# Mutating a minibinder against a putative addiction module antidote protein

The target is a putative addiction module antidote protein from Rhizobiaceae.

Target sequence: MAVETKKWDIVEHLNSDERIALFLEAVFEDGDPAVIAAAIGDVARARGMSQVAKDAGLSRENLYRALSEGGNPEFATIVKVVRAIGYDLTIVPHDAAAR

Starting minibinder: SVEPWRRLVNMAKRVLREVRERAGPGDMPNFKKLALIVIMLKKLLLRLEANPNLSGGEMREIHRSVRENLATAREIDQEGYEKLKAAYEEVLAQ

Co-folded model of the target and the binder:
């Protein structure tokens, strides 16, 4: 009988507020909207999808679909979910000349 | 000195961006594994900055952890691994 390989899931590594914050920082620093949305979904799963959906004022199904890989969530959805997982969005100056 | 360690962290961030920029469907798990490596290296830098008197044993533990993460990076992206390896060799040379 072949031993099935456990599928890797980032949620197993998002087990503290510090790790979650550093994960989101790294993802936002790169700035790819699809990657950012998926990462927010990962954090929502780590926090608990039902509670996050409730706090964001969304159905659990809509939350899951919007933040799935390949989803294209509305910006209002992103704002609501980010607040529900315990963060606020803000703006910092972009230094396009720095690498 | 922590400066070579800071350069290693900066290289890891650059590798993460490069992997994202060429990511296709199904590459998300590899990107996330590299993000965890960036997180680990950043935490090590903060620890080193906060603790100038780490023991030899603590430093050996840190270097083992870095080598294990570099092995993981090699499985994900060979080009990125070569850049990380070069930056880590600067750490070892100090």
């Amino acid at each position: 009988m072949a031993v099935e390989t456990k599928k890797w899931d980032i949620v197993e590594h998002l087990n503290s507020d510090e790790r979650i914050a550093l994960f989101l920082e790294a993802v936002f620093e790169d700035g790819d909207p699809a990657v950012i949305a998926a990462a927010i979904g990962d954090v929502a799963r780590a926090r608990g999808m039902s509670q996050v959906a409730k706090d964001a004022g969304l159905s659990r199904e809509n939350l899951y679909r919007a933040l799935s890989e390949g989803g294209n969530p509305e910006f209002a959805t992103i704002v609501k979910v980010v607040r529900a997982i315990g963060y606020d969005l803000t703006i910092v100056p972009h230094d396009a000349a720095a690498r | 000195s922590v400066e070579p360690w800071r350069r290693l962290v900066n290289m890891a961030k650059r590798v993460l961006r490069e992997v994202r920029e060429r990511a296709g469907p199904g590459d998300m798990p590899n990107f996330k594994k590299l993000a965890l490596i960036v997180i680990m290296l950043k935490k090590l830098l903060l620890r080193l900055e906060a603790n100038p008197n780490l023991s030899g044993g603590e430093m050996r533990e840190i270097h083992r952890s870095v080598r294990e993460n570099l092995a993981t990076a090699r499985e994900i992206d060979q080009e990125g691994y070569e850049k990380l390896k070069a930056a880590y060799e600067e750490v070892l040379a100090q």

Every structure and binding effect here is a computer prediction, not a measurement.

## Around the target's Glu25 and Glu29

The first trial mutates binder Lys42 to Arg, and the variant is expected to bind less well than its parent, the starting design. Lys42, on the binder's second helix, forms a salt bridge with target Glu25. With arginine, the complex cannot be modelled reliably. Both side chains are positive, so charge alone is apparently not enough here. Lysine stays.

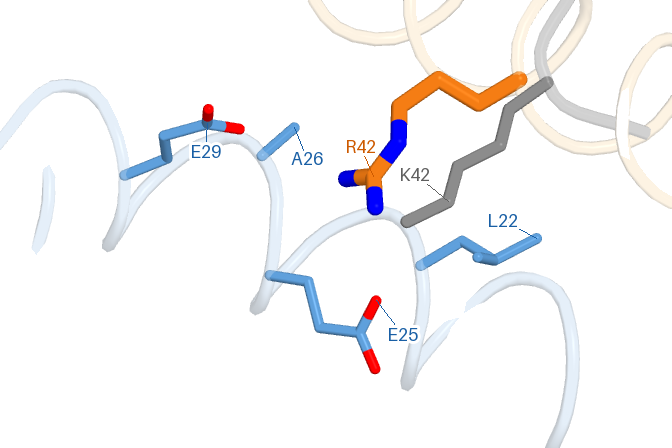
Binder Lys42 to Arg, with the old side chain in gray, the new one in orange, and target Leu22, Glu25, Ala26 and Glu29 in blue. Dashes in these pictures mark polar contacts in a single prediction; the description keeps to bonds found in a majority of the models.

For binder Arg17 to Lys together with Lys42 to Tyr, the predicted binding outlook is negative. Arg17, on the first helix, only grazes target Glu29, Asp30 and Arg99. The variant has no dependable placement on the target. Tyrosine cannot form the salt bridge to target Glu25, a plausible cost, but this trial cannot separate the mutations. Neither is kept.

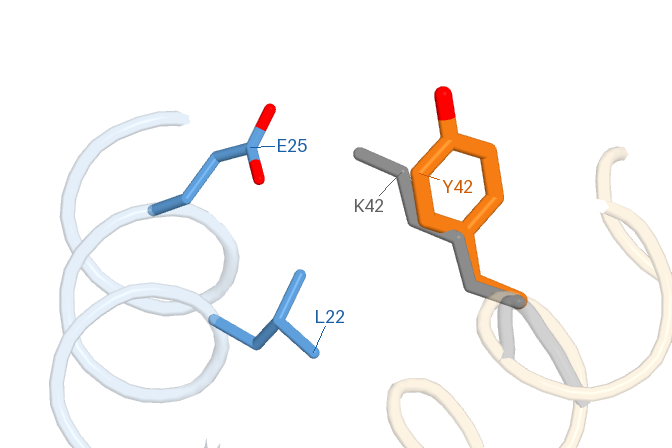
Binder Lys42 to Tyr beside target Leu22 and Glu25, with the variant overlaid on the parent's pose.

After binder Lys13 to Asn, computed affinity is reduced. This first-helix lysine just reaches target Glu29, and with asparagine the binding geometry becomes uncertain. Such a faint contact explains little, though lysine may offer some longer-range attraction to the acidic patch. The starting design remains the parent.

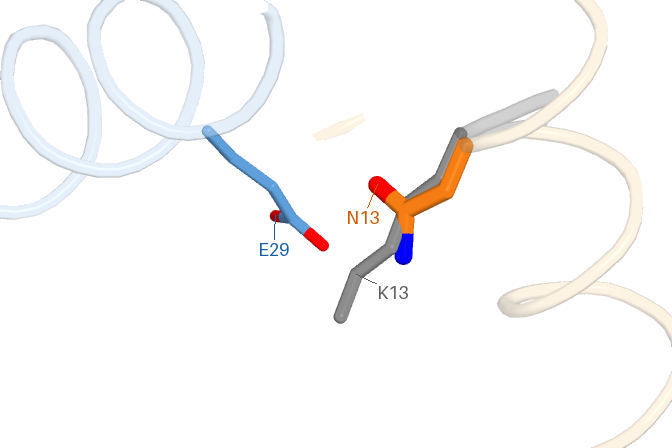
Binder Lys13 to Asn near target Glu29, with the variant overlaid on the parent's pose.

## Along the target's Leu22, Phe23 and Val35

Compared with the parent, binder Ile39 to Ala is predicted to enhance affinity greatly. Isoleucine, on the second helix, rests against target Leu22 and Phe23, and alanine does too. Elsewhere, binder Met28 gains target Ala34 and Ala38, and binder Leu36 reaches target Arg19. Binder Arg20 loses its packing and salt bridge with target Asp32, and binder Pro29 leaves target Trp8.

My reading is that isoleucine is too bulky for this spot, while a methyl group covers the same hydrophobic residues and lets the helix settle. Alanine also favors helix formation. This variant becomes the parent.

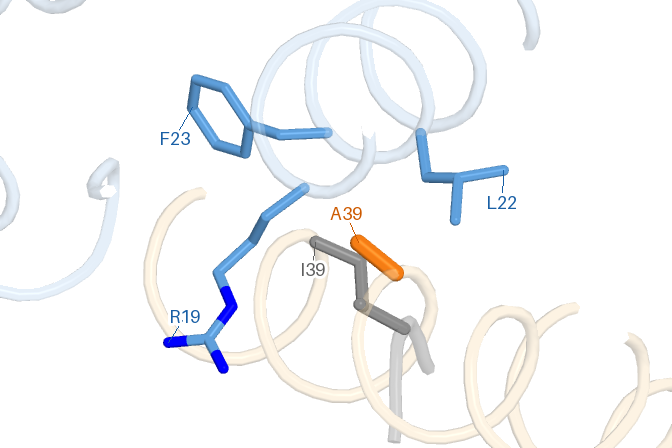
Binder Ile39 to Ala with target Arg19, Leu22 and Phe23.

Given binder Lys42 to Leu, the variant is expected to fall far short of the new parent in binding. Lys42 now lies against target Leu22 as well as pairing with target Glu25, whereas the leucine variant yields no trustworthy complex. Leucine could in principle supply the greasy contact, but it has neither lysine's reach nor its charged tip. The mutation is dropped.

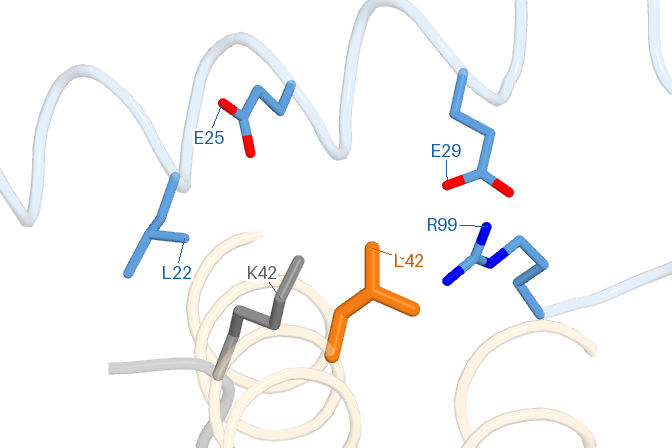
Binder Lys42 to Leu with target Leu22, Glu25, Glu29 and Arg99.

The modelled binding outlook for binder Met28 to Trp is roughly neutral. Methionine, early in the second helix, contacts target Ala34, Val35, Ala38 and Glu69. Tryptophan keeps target Val35 and trades the others for target Asp32, while binder Lys32 picks up target Ala39. The site seems open enough to take a large ring without profiting from it, so the parent keeps Met28.

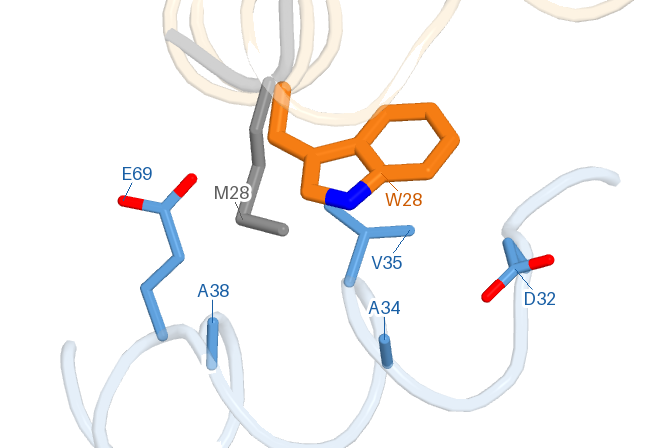
Binder Met28 to Trp among target Asp32, Ala34, Val35, Ala38 and Glu69.

Predicted affinity after binder Lys42 to Trp is sharply reduced. The parent's lysine engages target Leu22 and Glu25, but with tryptophan no clear binding mode emerges. Arginine, tyrosine, leucine and tryptophan all trail lysine, which suggests that the site suits a slim, flexible chain ending in a compact positive charge. The parent is unchanged.

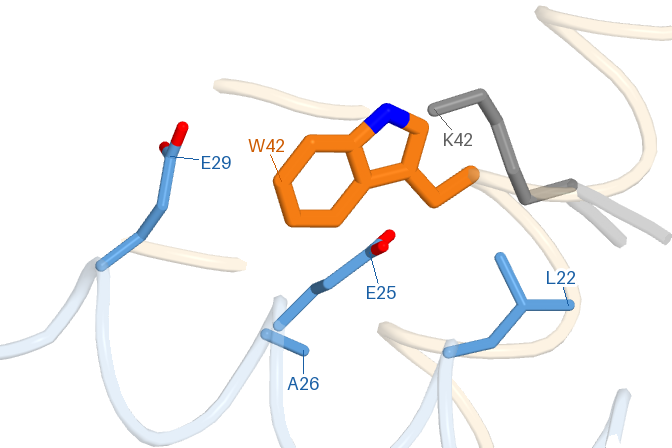
Binder Lys42 to Trp with target Leu22, Glu25, Ala26 and Glu29.

Relative to the parent, binder Ala35 to Thr plus Leu46 to Tyr is predicted to weaken binding greatly. Both sit on the second helix, Ala35 against target Phe23 and Leu46 against target Leu22. The variant's structure is too uncertain to show new contacts. Each mutation adds bulk and a hydroxyl at a hydrophobic contact, so either could be responsible, and both are discarded.

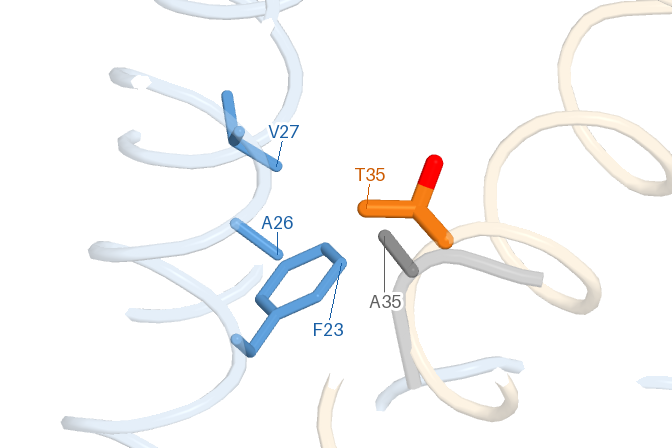
Binder Ala35 to Thr with target Phe23, Ala26 and Val27.

With binder Ala35 to Glu alone, the variant is expected to bind far more weakly than the parent. Alanine's methyl group meets the ring of target Phe23, while the glutamate variant cannot be placed with any certainty. A longer, charged side chain probably lacks room there and would be costly to strip of water. Alanine stays.

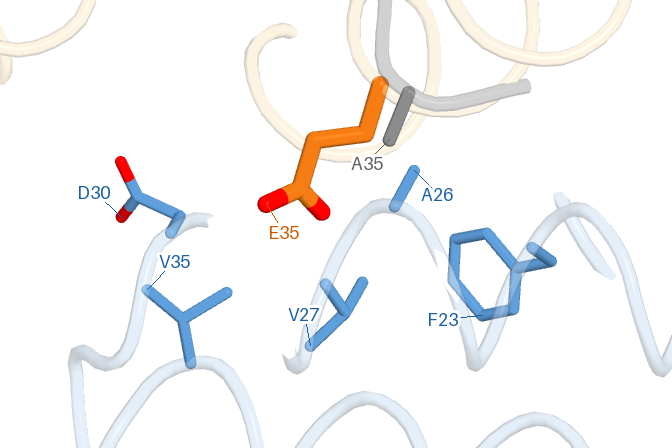
Binder Ala35 to Glu with target Phe23, Ala26, Val27, Asp30 and Val35.

For binder Ala35 to Gly with Leu46 to Lys, the computed binding outlook is strongly negative. The binder adopts a different pose. Position 35 loses target Phe23 and only brushes target Val35, while position 46 exchanges its contact with target Leu22 for a salt bridge to target Glu29. The new ion pair apparently cannot repay the lost hydrophobic packing, and glycine may also loosen the helix. The blame cannot be divided, and neither mutation is kept.

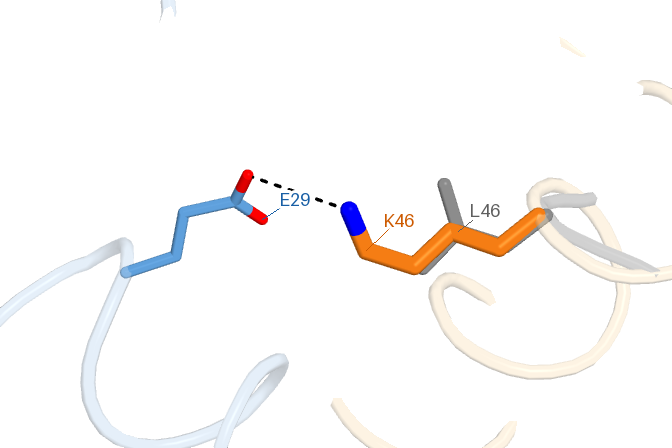
Binder Leu46 to Lys beside target Glu29, with the parent overlaid on the new pose.

Modelled affinity after binder Met40 to Trp is much lower. Methionine, on the second helix, lies along target Arg19, and the tryptophan variant has no credible docked arrangement. A flexible chain can mould itself to an arginine, whereas a rigid indole may not fit. Unlike at binder position 28, this swap is not tolerated, and Met40 stays.

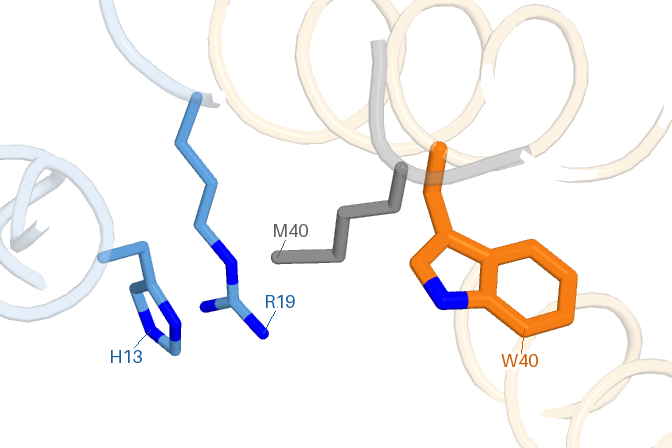
Binder Met40 to Trp with target His13 and Arg19.

Binder Ala39 to Leu, compared with the parent, is predicted to reduce affinity greatly. Alanine sits against target Leu22 and Phe23, and with leucine the complex is no longer well defined. Both leucine and isoleucine fare far worse than alanine, so size looks like the problem, wherever the side chain branches. The parent retains alanine.

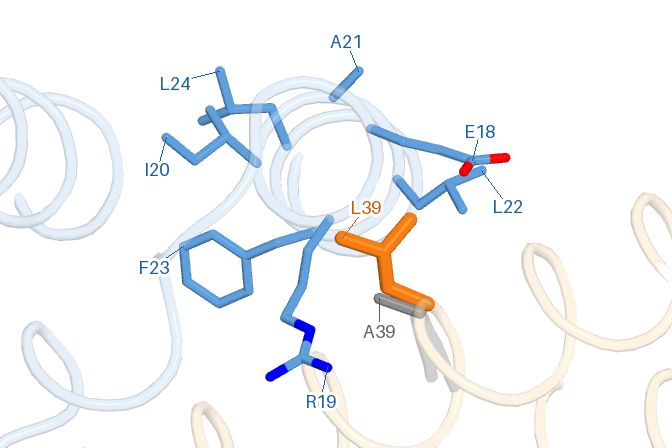
Binder Ala39 to Leu against the target stretch from Glu18 to Leu24, with the variant overlaid on the parent's pose.

## Near the target's Trp8, His13 and Asp42

Given binder Lys33 to Leu, the variant is expected to far surpass the parent in binding. Lysine, on the second helix, leans on target Trp8, and leucine keeps that contact while adding target His13. The pose shifts: binder Arg20 regains its salt bridge to target Asp32, binder Pro29 returns to target Trp8, and binder Lys32 meets target Phe23. In exchange, binder Met28 leaves target Ala34 and Ala38, and binder Ala35 leaves target Phe23.

Lys33 has no salt bridge to the target to give up, and a nonpolar side chain probably suits these rings better. Leu33 is carried forward in the new parent.

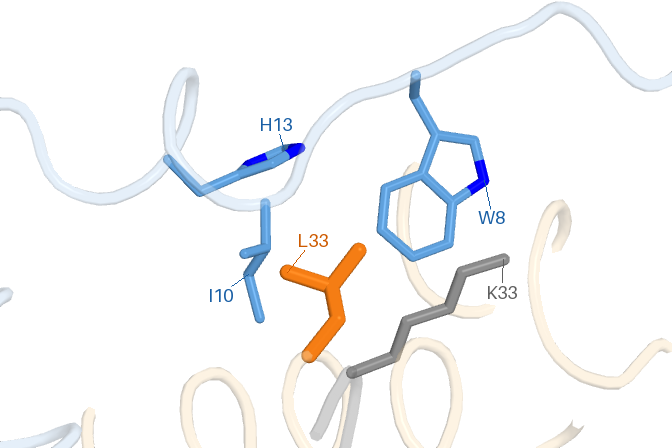
Binder Lys33 to Leu with target Trp8, Ile10 and His13.

The predicted binding outlook for binder Lys32 to His with Arg74 to Met is strongly negative. Lys32, on the second helix, runs past target Phe23, Val35 and Ala39 to form a salt bridge with target Asp42. Histidine retains only target Phe23, and binder Phe31 loses target Asp30. Position 74, on the binder's third helix, makes no lasting target contact with either side chain. Suspicion falls on His32, though this pair cannot establish that. Both mutations are dropped.

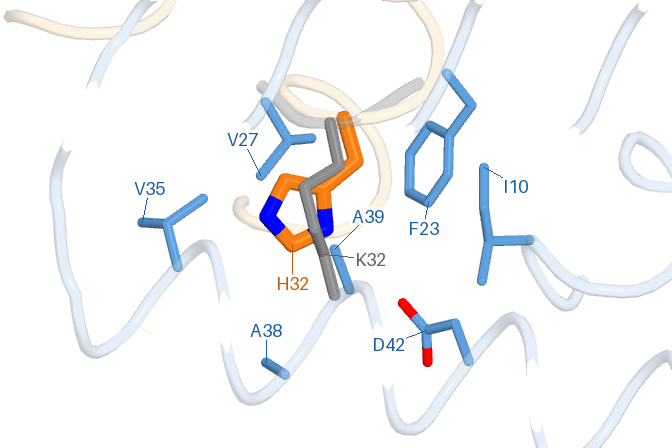
Binder Lys32 to His with target Ile10, Phe23, Val35, Ala39 and Asp42.

After binder Thr72 to Ser, computed affinity is essentially unchanged. Both versions of this third-helix residue only skim target His13, so threonine's extra methyl seems to matter little. Binder Met28 regains target Ala34 without evident benefit. The parent keeps Thr72.

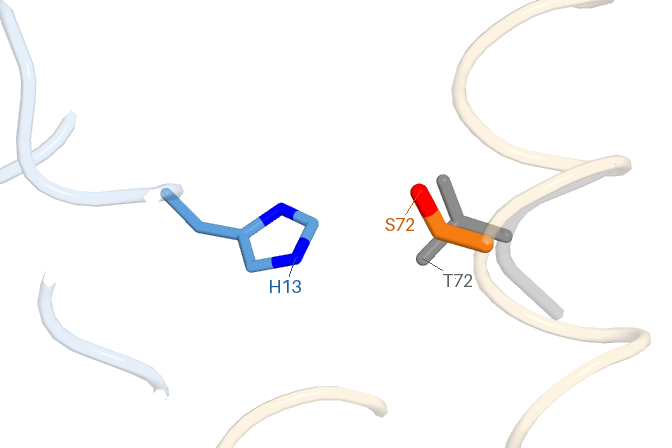
Binder Thr72 to Ser near target His13.

On its own, binder Lys32 to His is predicted to lower affinity far below the parent's. Here histidine touches target Phe23 and Ala38 and hydrogen bonds to target Asp42, but it lacks lysine's salt bridge and its contacts with target Val35 and Ala39. Binder Phe31 again loses target Asp30. This mutation is therefore enough for a large predicted loss without Arg74 to Met. A short, mostly neutral ring presumably cannot replace a long chain with a charged end, and lysine stays.

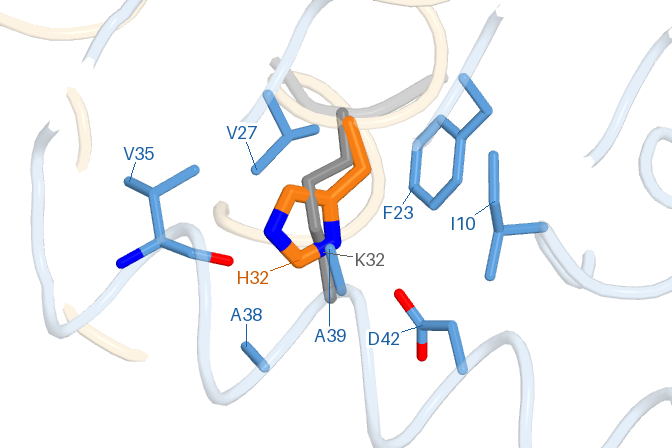
Binder Lys32 to His among target Phe23, Val35, Ala38, Ala39 and Asp42.

With binder Pro29 to Glu and Gln78 to Trp, the variant is expected to bind better than the parent. Glutamate, early in the second helix, keeps proline's contact with target Trp8 but brings a negative charge close to target Asp42. Position 78, on the binder's fourth helix, has no persistent target contact before or after. Binder Met28 gains target Ala34.

These contacts do not really explain the gain, since neighboring like charges should repel. Replacing proline could help the helix, or tryptophan could affect the binder's fold, but neither is isolated. Both mutations pass into the parent.

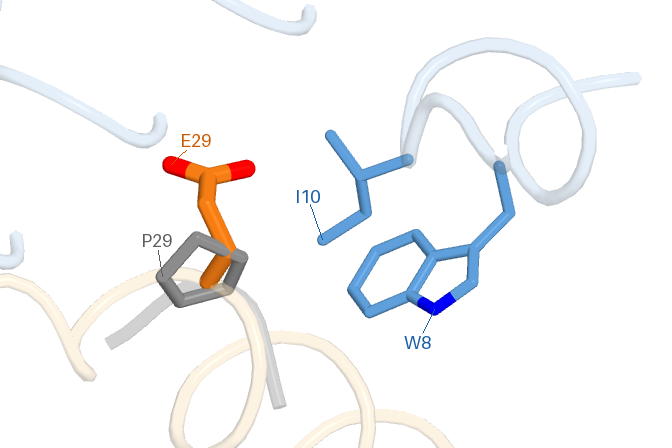
Binder Pro29 to Glu with target Trp8 and Ile10.

## Beside the target's Arg19

For binder Leu36 to Ser with Met40 to Gly, the modelled binding outlook is strongly negative. In the parent's second helix, Leu36 covers target Leu22 and Phe23, and Met40 rests on target Arg19. Serine instead touches target Ile10 and hydrogen bonds with target Arg19, including through backbone, while glycine hardly reaches that arginine.

The pose shifts, bringing binder Ala35 and Ala39 onto target Phe23 and moving binder Glu29 away from target Asp42. Binder Lys32 presses against target Asp42 but loses target Ile10 and Val35. The new hydrogen bonds probably cannot make up for the missing hydrophobic bulk, although each mutation's share is unknown. Neither is kept.

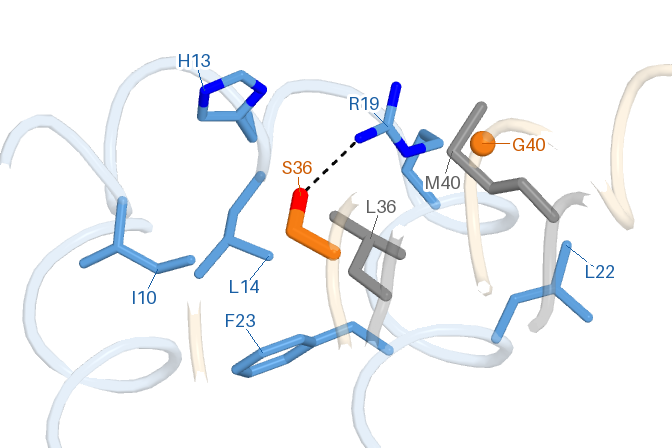
Binder Leu36 to Ser and Met40 to Gly with target Ile10, His13, Leu14, Arg19, Leu22 and Phe23.

## The whole interface

The top-ranked design carries Pro29 to Glu, Lys33 to Leu, Ile39 to Ala and Gln78 to Trp. It is predicted to bind far better than the starting design, and its interface is modelled with confidence.

Final sequence: SVEPWRRLVNMAKRVLREVRERAGPGDMENFKLLALIVAMLKKLLLRLEANPNLSGGEMREIHRSVRENLATAREIDWEGYEKLKAAYEEVLAQ

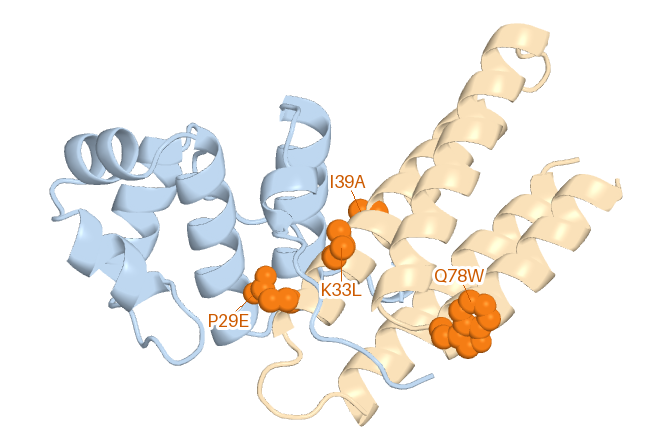
The final complex, with the target in pale blue, the binder in pale orange and the side chains that differ from the start as orange spheres.

The predictions favor a binder whose second helix presents nonpolar side chains of well-matched size. The clearest preferences are a small alanine at 39, against target Leu22, and a leucine at 33, against target Trp8, Ile10 and His13. They also favor keeping binder Ala35, a flexible Met40 on target Arg19 and, on the weaker evidence of paired mutations, binder Leu36 and Leu46. Binder Phe31 and Met28 cover target Val35, and position 28 accepts tryptophan too.

Around that core, they favor positive side chains facing the target's acids. Binder Lys32 packs along its length and pairs with target Asp42. Binder Lys42 pairs with target Glu25 in earlier designs and target Glu29 in the final one. Binder Arg20 bridges to target Asp30 and Asp32, and binder Lys43 to target Glu18, though no trial tests either.

On the binder, the predictions argue against bulk at 39, glutamate at 35, tryptophan at 40, and replacing the lysines at 13, 32 or 42. They also disfavor trading hydrophobic packing on target Leu22 and Phe23 for new polar contacts.